The target is a protein-tyrosine-phosphatase from a Planctomycetota bacterium, possibly one domain of a larger protein. Its site is a set of loops and an adjoining helix, approached by an 89-residue minibinder. All structures and effects on binding described here are computed estimates, not measurements.

Target sequence: MTAKLNVLFVCTGNICRSPTAEYVLRAKALARGWSDEDLNIASAGTNPWSRGRGADSRSAAAARSRGYDLSGHVARPVEPEDFQLFDFILCMDGSNIEIMESIRPRSFSGTLELFLEYGSGDGPREVPDPYVGEAGFERVLDLIEDASEGFLDTLESRG

Starting binder sequence: RKYTLRNKKSFLREAFYIFVGDGGDKESYEEFKEIIGEFFKEQGIPDEVFKRVIEKVKEGLDEGNFDDESTAEIAKKIDRILEEYKERQ

Co-folded model of the target and the binder:
């Protein structure tokens, strides 16, 4: 009997990196036979400025070219209640970790870490901001896809 | 809440890239100014540092389009302004 797992991806604005991770992981989990009743995936940002925005059009376009549809995404800030609701809080970079640690309640017993800890080999530990050239959005997707496979492998090995 | 240098850079970089993504026009520039002006006040960052940041973004606006290379260069200049301010503290 497997308990439902709740996963929250966190980046700064919740318009590029974390919604990409949300939709990529959801698609890969579905392809492996996970259901929404097994794995609940969401994303949020440390910065409230983007609340209500859809995914960044460039991020959405790059994701769409690989078959991921981000059109349903609506940006929101992290809320204190997220620490009660989520088992995994997976951050894109160190600045995200710093802010999440600063608001982390003592009662939170889940996992708060960098998403790329699940990435393969000696790869980077942080997902870079994609805004440095068009190659940046493809690089972000590559890193997220790799870490998503590693995360699902980890969950399945614990079984 | 007091931001570290890394978090200030992250905030400004995100705000700048959203401004570019909204078209990098006069309307989005005014929204950008308002947001980071409020942030600088909250963080106790002097107005002269704010004006330096705004000047770099304004230079890009006055030149027209924000292509990828120009956008990255402006982001680096913004980072540098914050680094210099921190070093003087």
């Amino acid at each position: 009997m497997t308990a439902k797992l709740n996963v929250l991806f966190v980046c700064t604005g919740n318009i590029c990196r974390s919604p990409t991770a949300e939709y990529v992981l959801r698609a890969k989990a579905l392809a492996r036979g996970w259901s929404d009743e097994d794995l609940n995936i969401a994303s949020a940002g440390t910065n409230p400025w983007s609340r209500g925005r859809g995914a960044d059009s460039r991020s959405a376009a790059a994701a769409r070219s690989r078959g991921y549809d981000l059109s349903g995404h609506v940006a929101r800030p992290v809320e204190p209640e997220d620490f009660q609701l989520f088992d995994f809080i997976l951050c894109m970079d160190g600045s995200n970790i710093e802010i999440m640690e600063s608001i982390r309640p003592r009662s939170f017993s889940g996992t708060l870490e960098l998403f790329l800890e699940y990435g393969s080999g000696d790869g980077p530990r942080e997902v870079p901001d994609p805004y440095v050239g068009e190659a940046g959005f493809e690089r972000v997707l590559d890193l997220i896809e790799d870490a998503s496979e590693g995360f699902l492998d980890t969950l399945e090995s614990r079984g | 809440r007091k931001y570290t240098l890394r978090n200030k850079k992250s905030f400004l970089r995100e705000a700048f890239y959203i401004f570019v993504g909204d078209g990098g026009d006069k309307e989005s520039y005014e929204e950008f100014k308002e947001i980071i002006g409020e942030f600088f006040k909250e963080q106790g960052i002097p107005d002269e540092v704010f004006k330096r940041v705004i000047e770099k973004v304004k230079e890009g606006l006055d030149e027209g389009n924000f292509d990828d290379e120009s956008t990255a260069e402006i982001a680096k200049k913004i980072d540098r302004i914050l680094e210099e301010y921190k070093e003087r503290q």

Initially, the binder's first helix runs from the target's helical residues S95, E98 and I99 across loop residues including T12, W49, R53 and Y131. Each candidate is built on, and compared with, the best design so far, called the incumbent. Edits always refer to the binder.

With N7V and E14H, the complex is predicted to be more tightly bound, and both edits are retained. V7 gives up asparagine's hydrogen bond to target E98 and lies against S95, E98 and I99. H14 sits against target T12 and Y131, removing an acid from beside target D129. Better packing and relief of charge repulsion are both plausible, but this candidate cannot separate them.

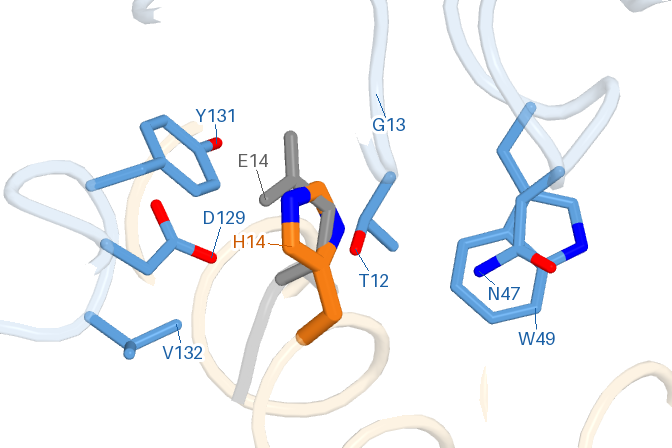
E14H near target T12, D129 and Y131, with the old side chain in gray, the new one in orange and target residues in blue. Each close-up shows one of several predicted models, with close polar atoms joined by dashes; the text goes by what most predictions agree on, which may be fewer bonds.

The T4Y variant is predicted to bind the target far worse and is discarded. In the binder's N-terminal loop, Y4 still touches target E98 and bonds to it through the backbone, but threonine's side-chain hydrogen bond disappears. A small hydroxyl residue probably reaches this carboxylate more easily than a long aromatic one.

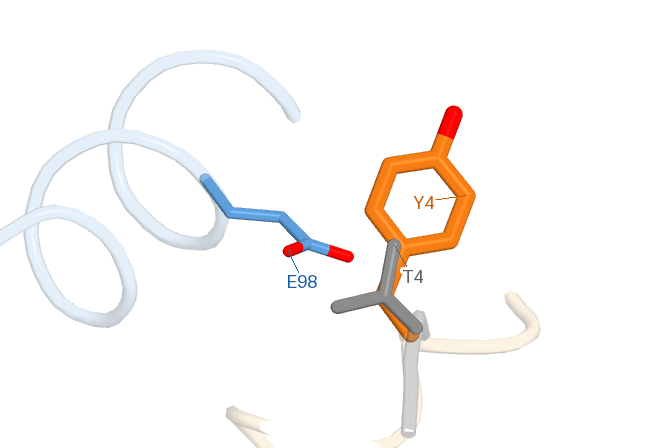
T4Y beside target E98.

The F39L variant's modelled grip on the target is tighter than before, making it the incumbent. F39, in the second helix, has no steady target contact, and L39 only grazes target W49. The benefit may be indirect, since binder F11 gains packing against target T12 and T46, and binder R6 regains contact with S95.

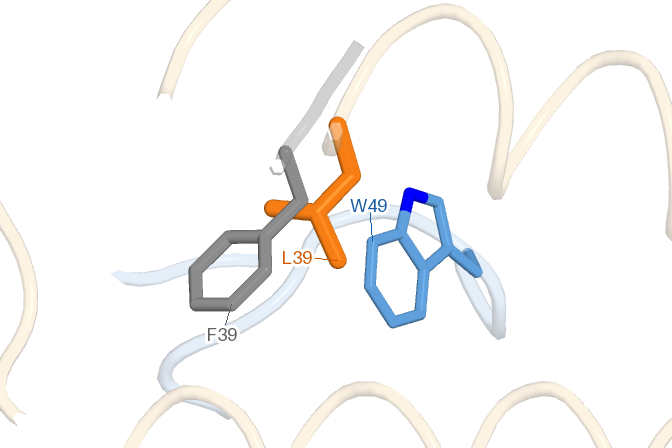
F39L near target W49.

Carrying R6A, the binder forms a predicted interaction weaker than the incumbent's, so the edit is dropped. R6, early in the first helix, rests against target G94 and S95 and forms a salt bridge with E126. Alanine makes no lasting contact, presumably lacking both the reach and the charge.

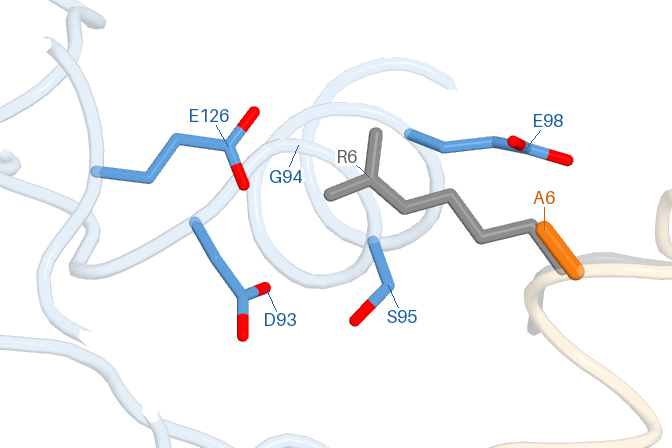
R6A with target G94, S95 and E126.

F11H is predicted to reduce affinity sharply and is rejected. In the first helix, F11 nestles among target T12, T46, N47, W49 and I99. The variant cannot be placed reliably on the target, so its contacts are unknown, but a smaller, more polar ring is probably a poor substitute on this partly hydrophobic surface.

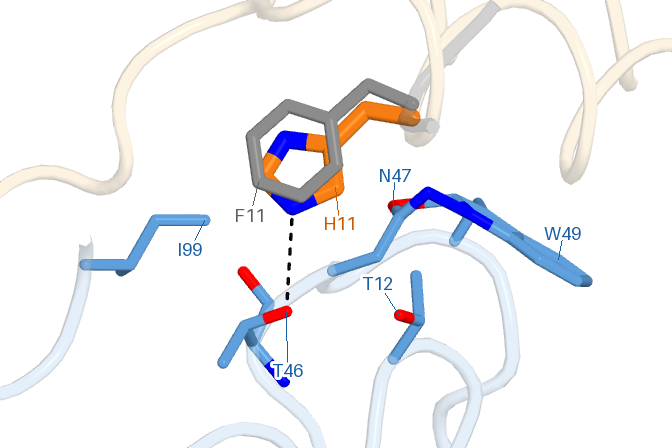
F11H among target T12, T46, N47, W49 and I99.

With V7A, Y17D and I35V, the modelled complex seems much more loosely bound, and none is kept. No dependable binding arrangement emerges. In the incumbent, V7 covers target S95, E98 and I99, Y17 packs and hydrogen-bonds at Y131 and V132, and I35 touches W49. Each edit shrinks a contacting side chain and Y17D also adds charge, but their individual costs are unresolved.

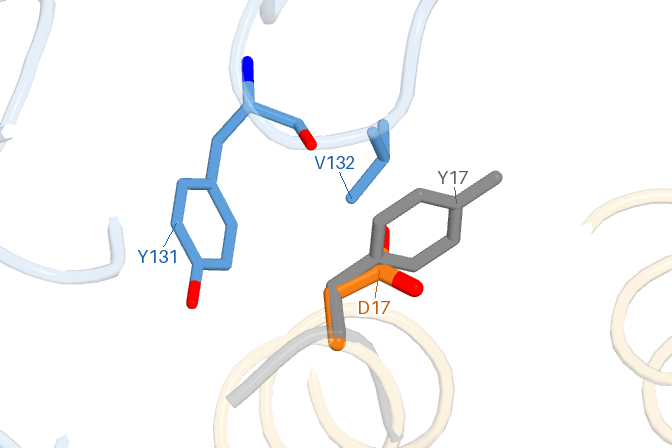
Y17D beside target Y131 and V132.

The V7N variant is expected to bind worse, and valine stays. Asparagine restores the hydrogen bond to target E98 and still touches S95 and I99, but loses valine's packing against E98. This isolated reversal suggests that a compact nonpolar surface is worth more here than a hydrogen bond for which water can compete.

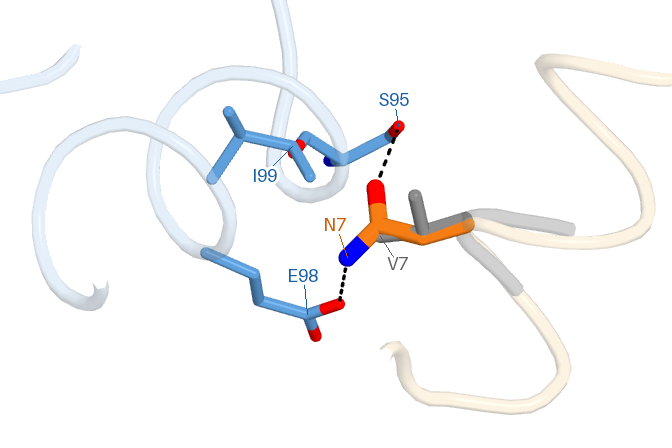
V7N against target S95, E98 and I99.

The V7F variant's predicted grip is far looser than before, so it too is set aside. Its position on the target is uncertain. Valine already lies against target S95, E98 and I99, and a phenyl ring may not fit between the helices. Size appears to matter alongside hydrophobicity.

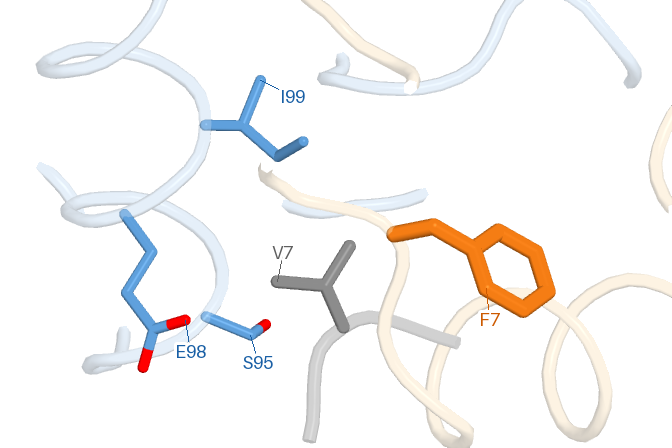
V7F, laid onto the incumbent's pose, with target S95, E98 and I99.

Carrying G21E, the binder forms a stronger computed interaction and becomes the incumbent. Glycine, late in the first helix, has no steady contact, whereas glutamate packs against target Y131 and hydrogen-bonds to it. These additions, perhaps with greater helix stability, apparently outweigh the like charge of nearby target D56.

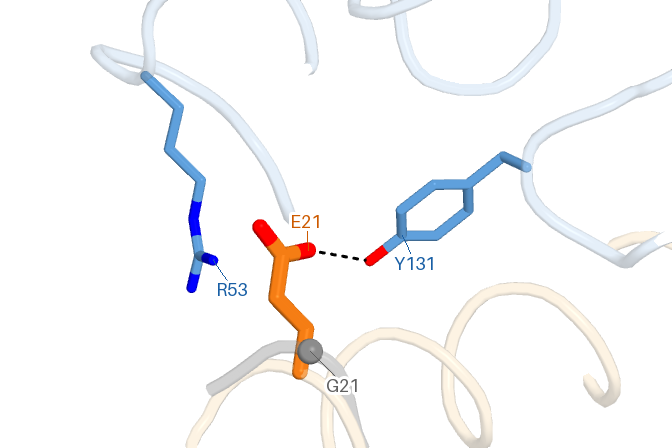
G21E near target R53 and Y131.

R6T is predicted to reduce affinity and is not adopted. Threonine only brushes target S95, losing the contact with G94 and the salt bridge to E126. As with alanine, a short neutral side chain seems unable to replace arginine's reach and charge.

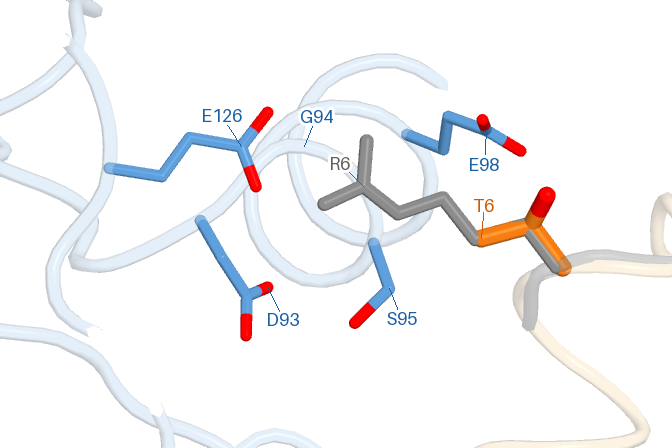
R6T with target G94, S95 and E126.

With A15E and D22P, the complex is predicted to be far more loosely bound, and both are discarded. The variant has no reliable placement. In the incumbent, A15 lies against target W49 and D22 forms a salt bridge with R53. Glutamate could crowd the tryptophan, while proline removes the charge and could distort the helix. Either or both may be responsible.

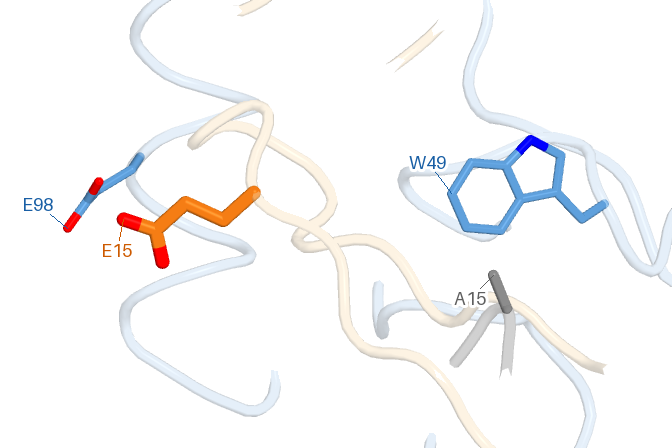
A15E, laid onto the incumbent's pose, with target W49 and E98.

The I35L variant is predicted to bind about as well, and the incumbent stands. Both isomers pack against target W49 from the second helix, suggesting that this contact tolerates a change in branching when size and hydrophobicity are preserved.

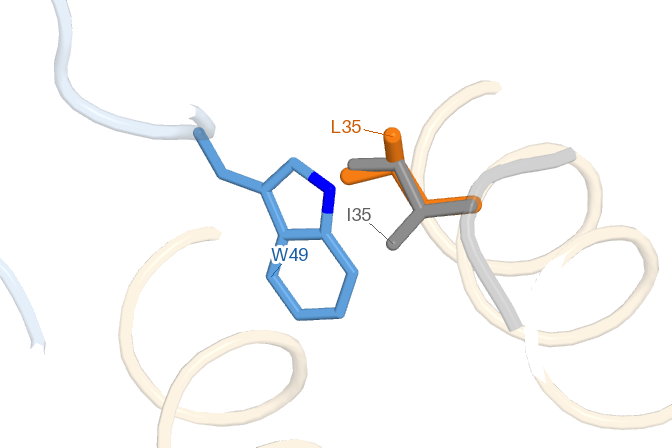
I35L against target W49.

The R1H variant's modelled grip is essentially no tighter or looser than before, and arginine is kept. Histidine still touches target S102 but loses the hydrogen bond to its backbone, while binder T4 regains a backbone hydrogen bond to E98. The terminal bond appears dispensable.

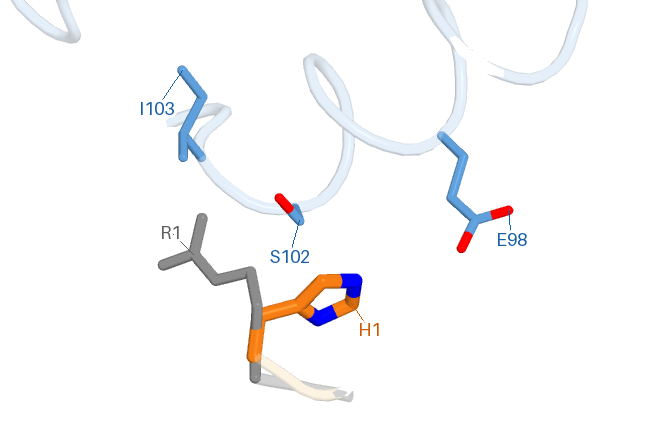
R1H near target E98, S102 and I103.

Carrying T4S, A15G and I18L, the binder forms a stronger predicted interaction, and all three edits go forward. S4 keeps a hydroxyl bonded to target E98 and adds a backbone hydrogen bond. G15 largely withdraws from target W49, while L18 stays against W49 and shifts its other packing from Y131 to R53, retaining the backbone bond to Y131.

Elsewhere, binder I36 reaches target W49, R13 bonds to the V132 backbone, and H14 bonds to S50 while losing contact with D129 and V132. The helices may settle differently around W49, but no single edit can be credited.

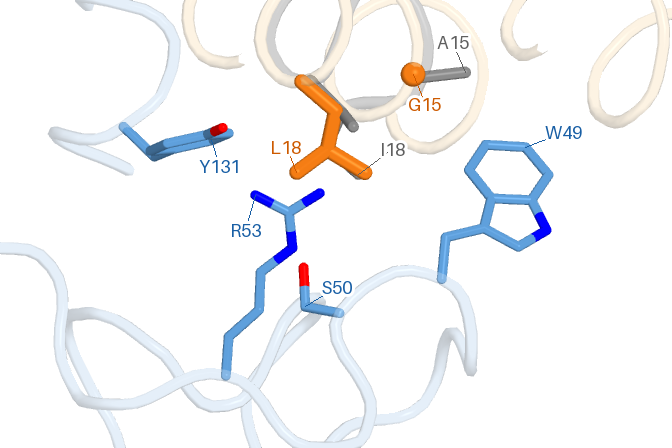
I18L and A15G with target W49, S50, R53 and Y131.

E21R is predicted to roughly preserve affinity, so glutamate remains. In the incumbent, E21 now forms a salt bridge with target R53 while sitting near D56. Arginine instead pairs with D56, hydrogen-bonds to S57 and packs against Y131 and the like-charged R58. This mixed surface seems to offer either charge both attraction and repulsion.

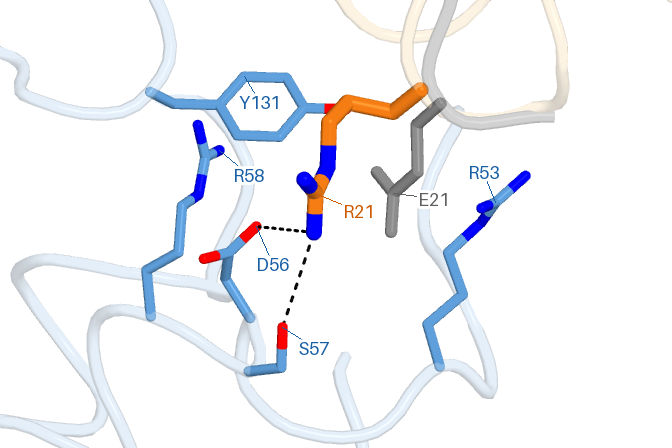
E21R among target R53, D56, S57, R58 and Y131.

With D68P, the modelled complex seems about as tightly bound, and the edit is not taken up. Neither residue makes steady target contact from the fourth helix, consistent with the neutral outcome.

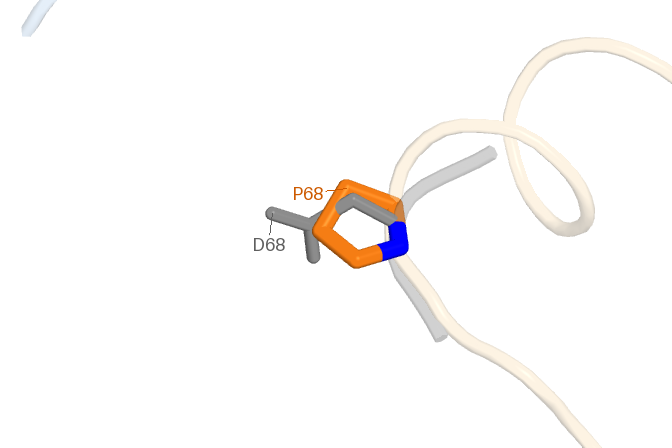
D68P, with no target residue close enough to be drawn.

The Y3R variant is predicted to bind far worse and is rejected. Y3, in the N-terminal loop, rests on target I99, whereas the variant cannot be positioned with confidence. A flexible, charged side chain is probably a poor replacement for an aromatic ring on this nonpolar residue.

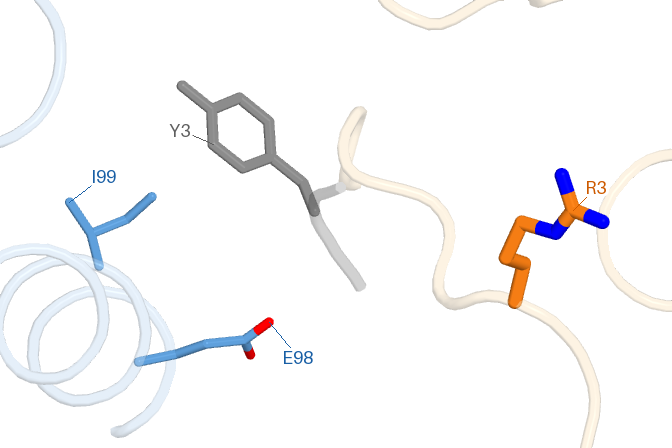
Y3R, laid onto the incumbent's pose, with target E98 and I99.

The best design overall carries T4S, N7V, E14H, A15G, I18L, G21E and F39L. It is predicted to bind far better than the starting design, with a confidently modelled interface.

Final binder sequence: RKYSLRVKKSFLRHGFYLFVEDGGDKESYEEFKEIIGELFKEQGIPDEVFKRVIEKVKEGLDEGNFDDESTAEIAKKIDRILEEYKERQ

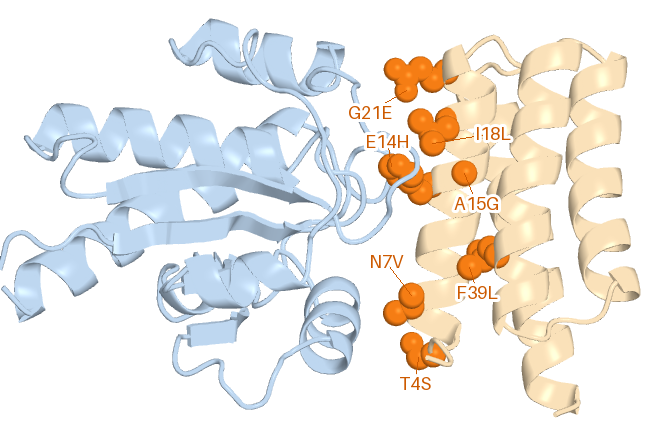
The final complex, with the target in pale blue, the binder in pale orange and side chains that differ from the start as orange spheres.

For this target, the predictions favor nonpolar cover over I99 and W49, bordered by polar contacts. Around target I99, they favor binder Y3, a compact V7 and F11, which also reaches W49. Nearby, they favor a small hydroxyl residue at position 4 for target E98 and a long, positive R6 for E126.

Target W49 is covered by aliphatic binder residues 18, 35, 36 and 39, with leucine preferred to phenylalanine at 39 and either leucine or isoleucine suitable at 35. Binder H14 and Y17 meet target Y131, D22 pairs with R53, and position 21 accepts a long side chain of either charge. Support for the choices at 14, 15, 17, 18 and 22 comes only from contacts and combined edits.

The predictions disfavor bulky rings at binder positions 4 and 7, asparagine at 7, short neutral residues at 6, and polar replacements for the aromatic residues at 3 and 11.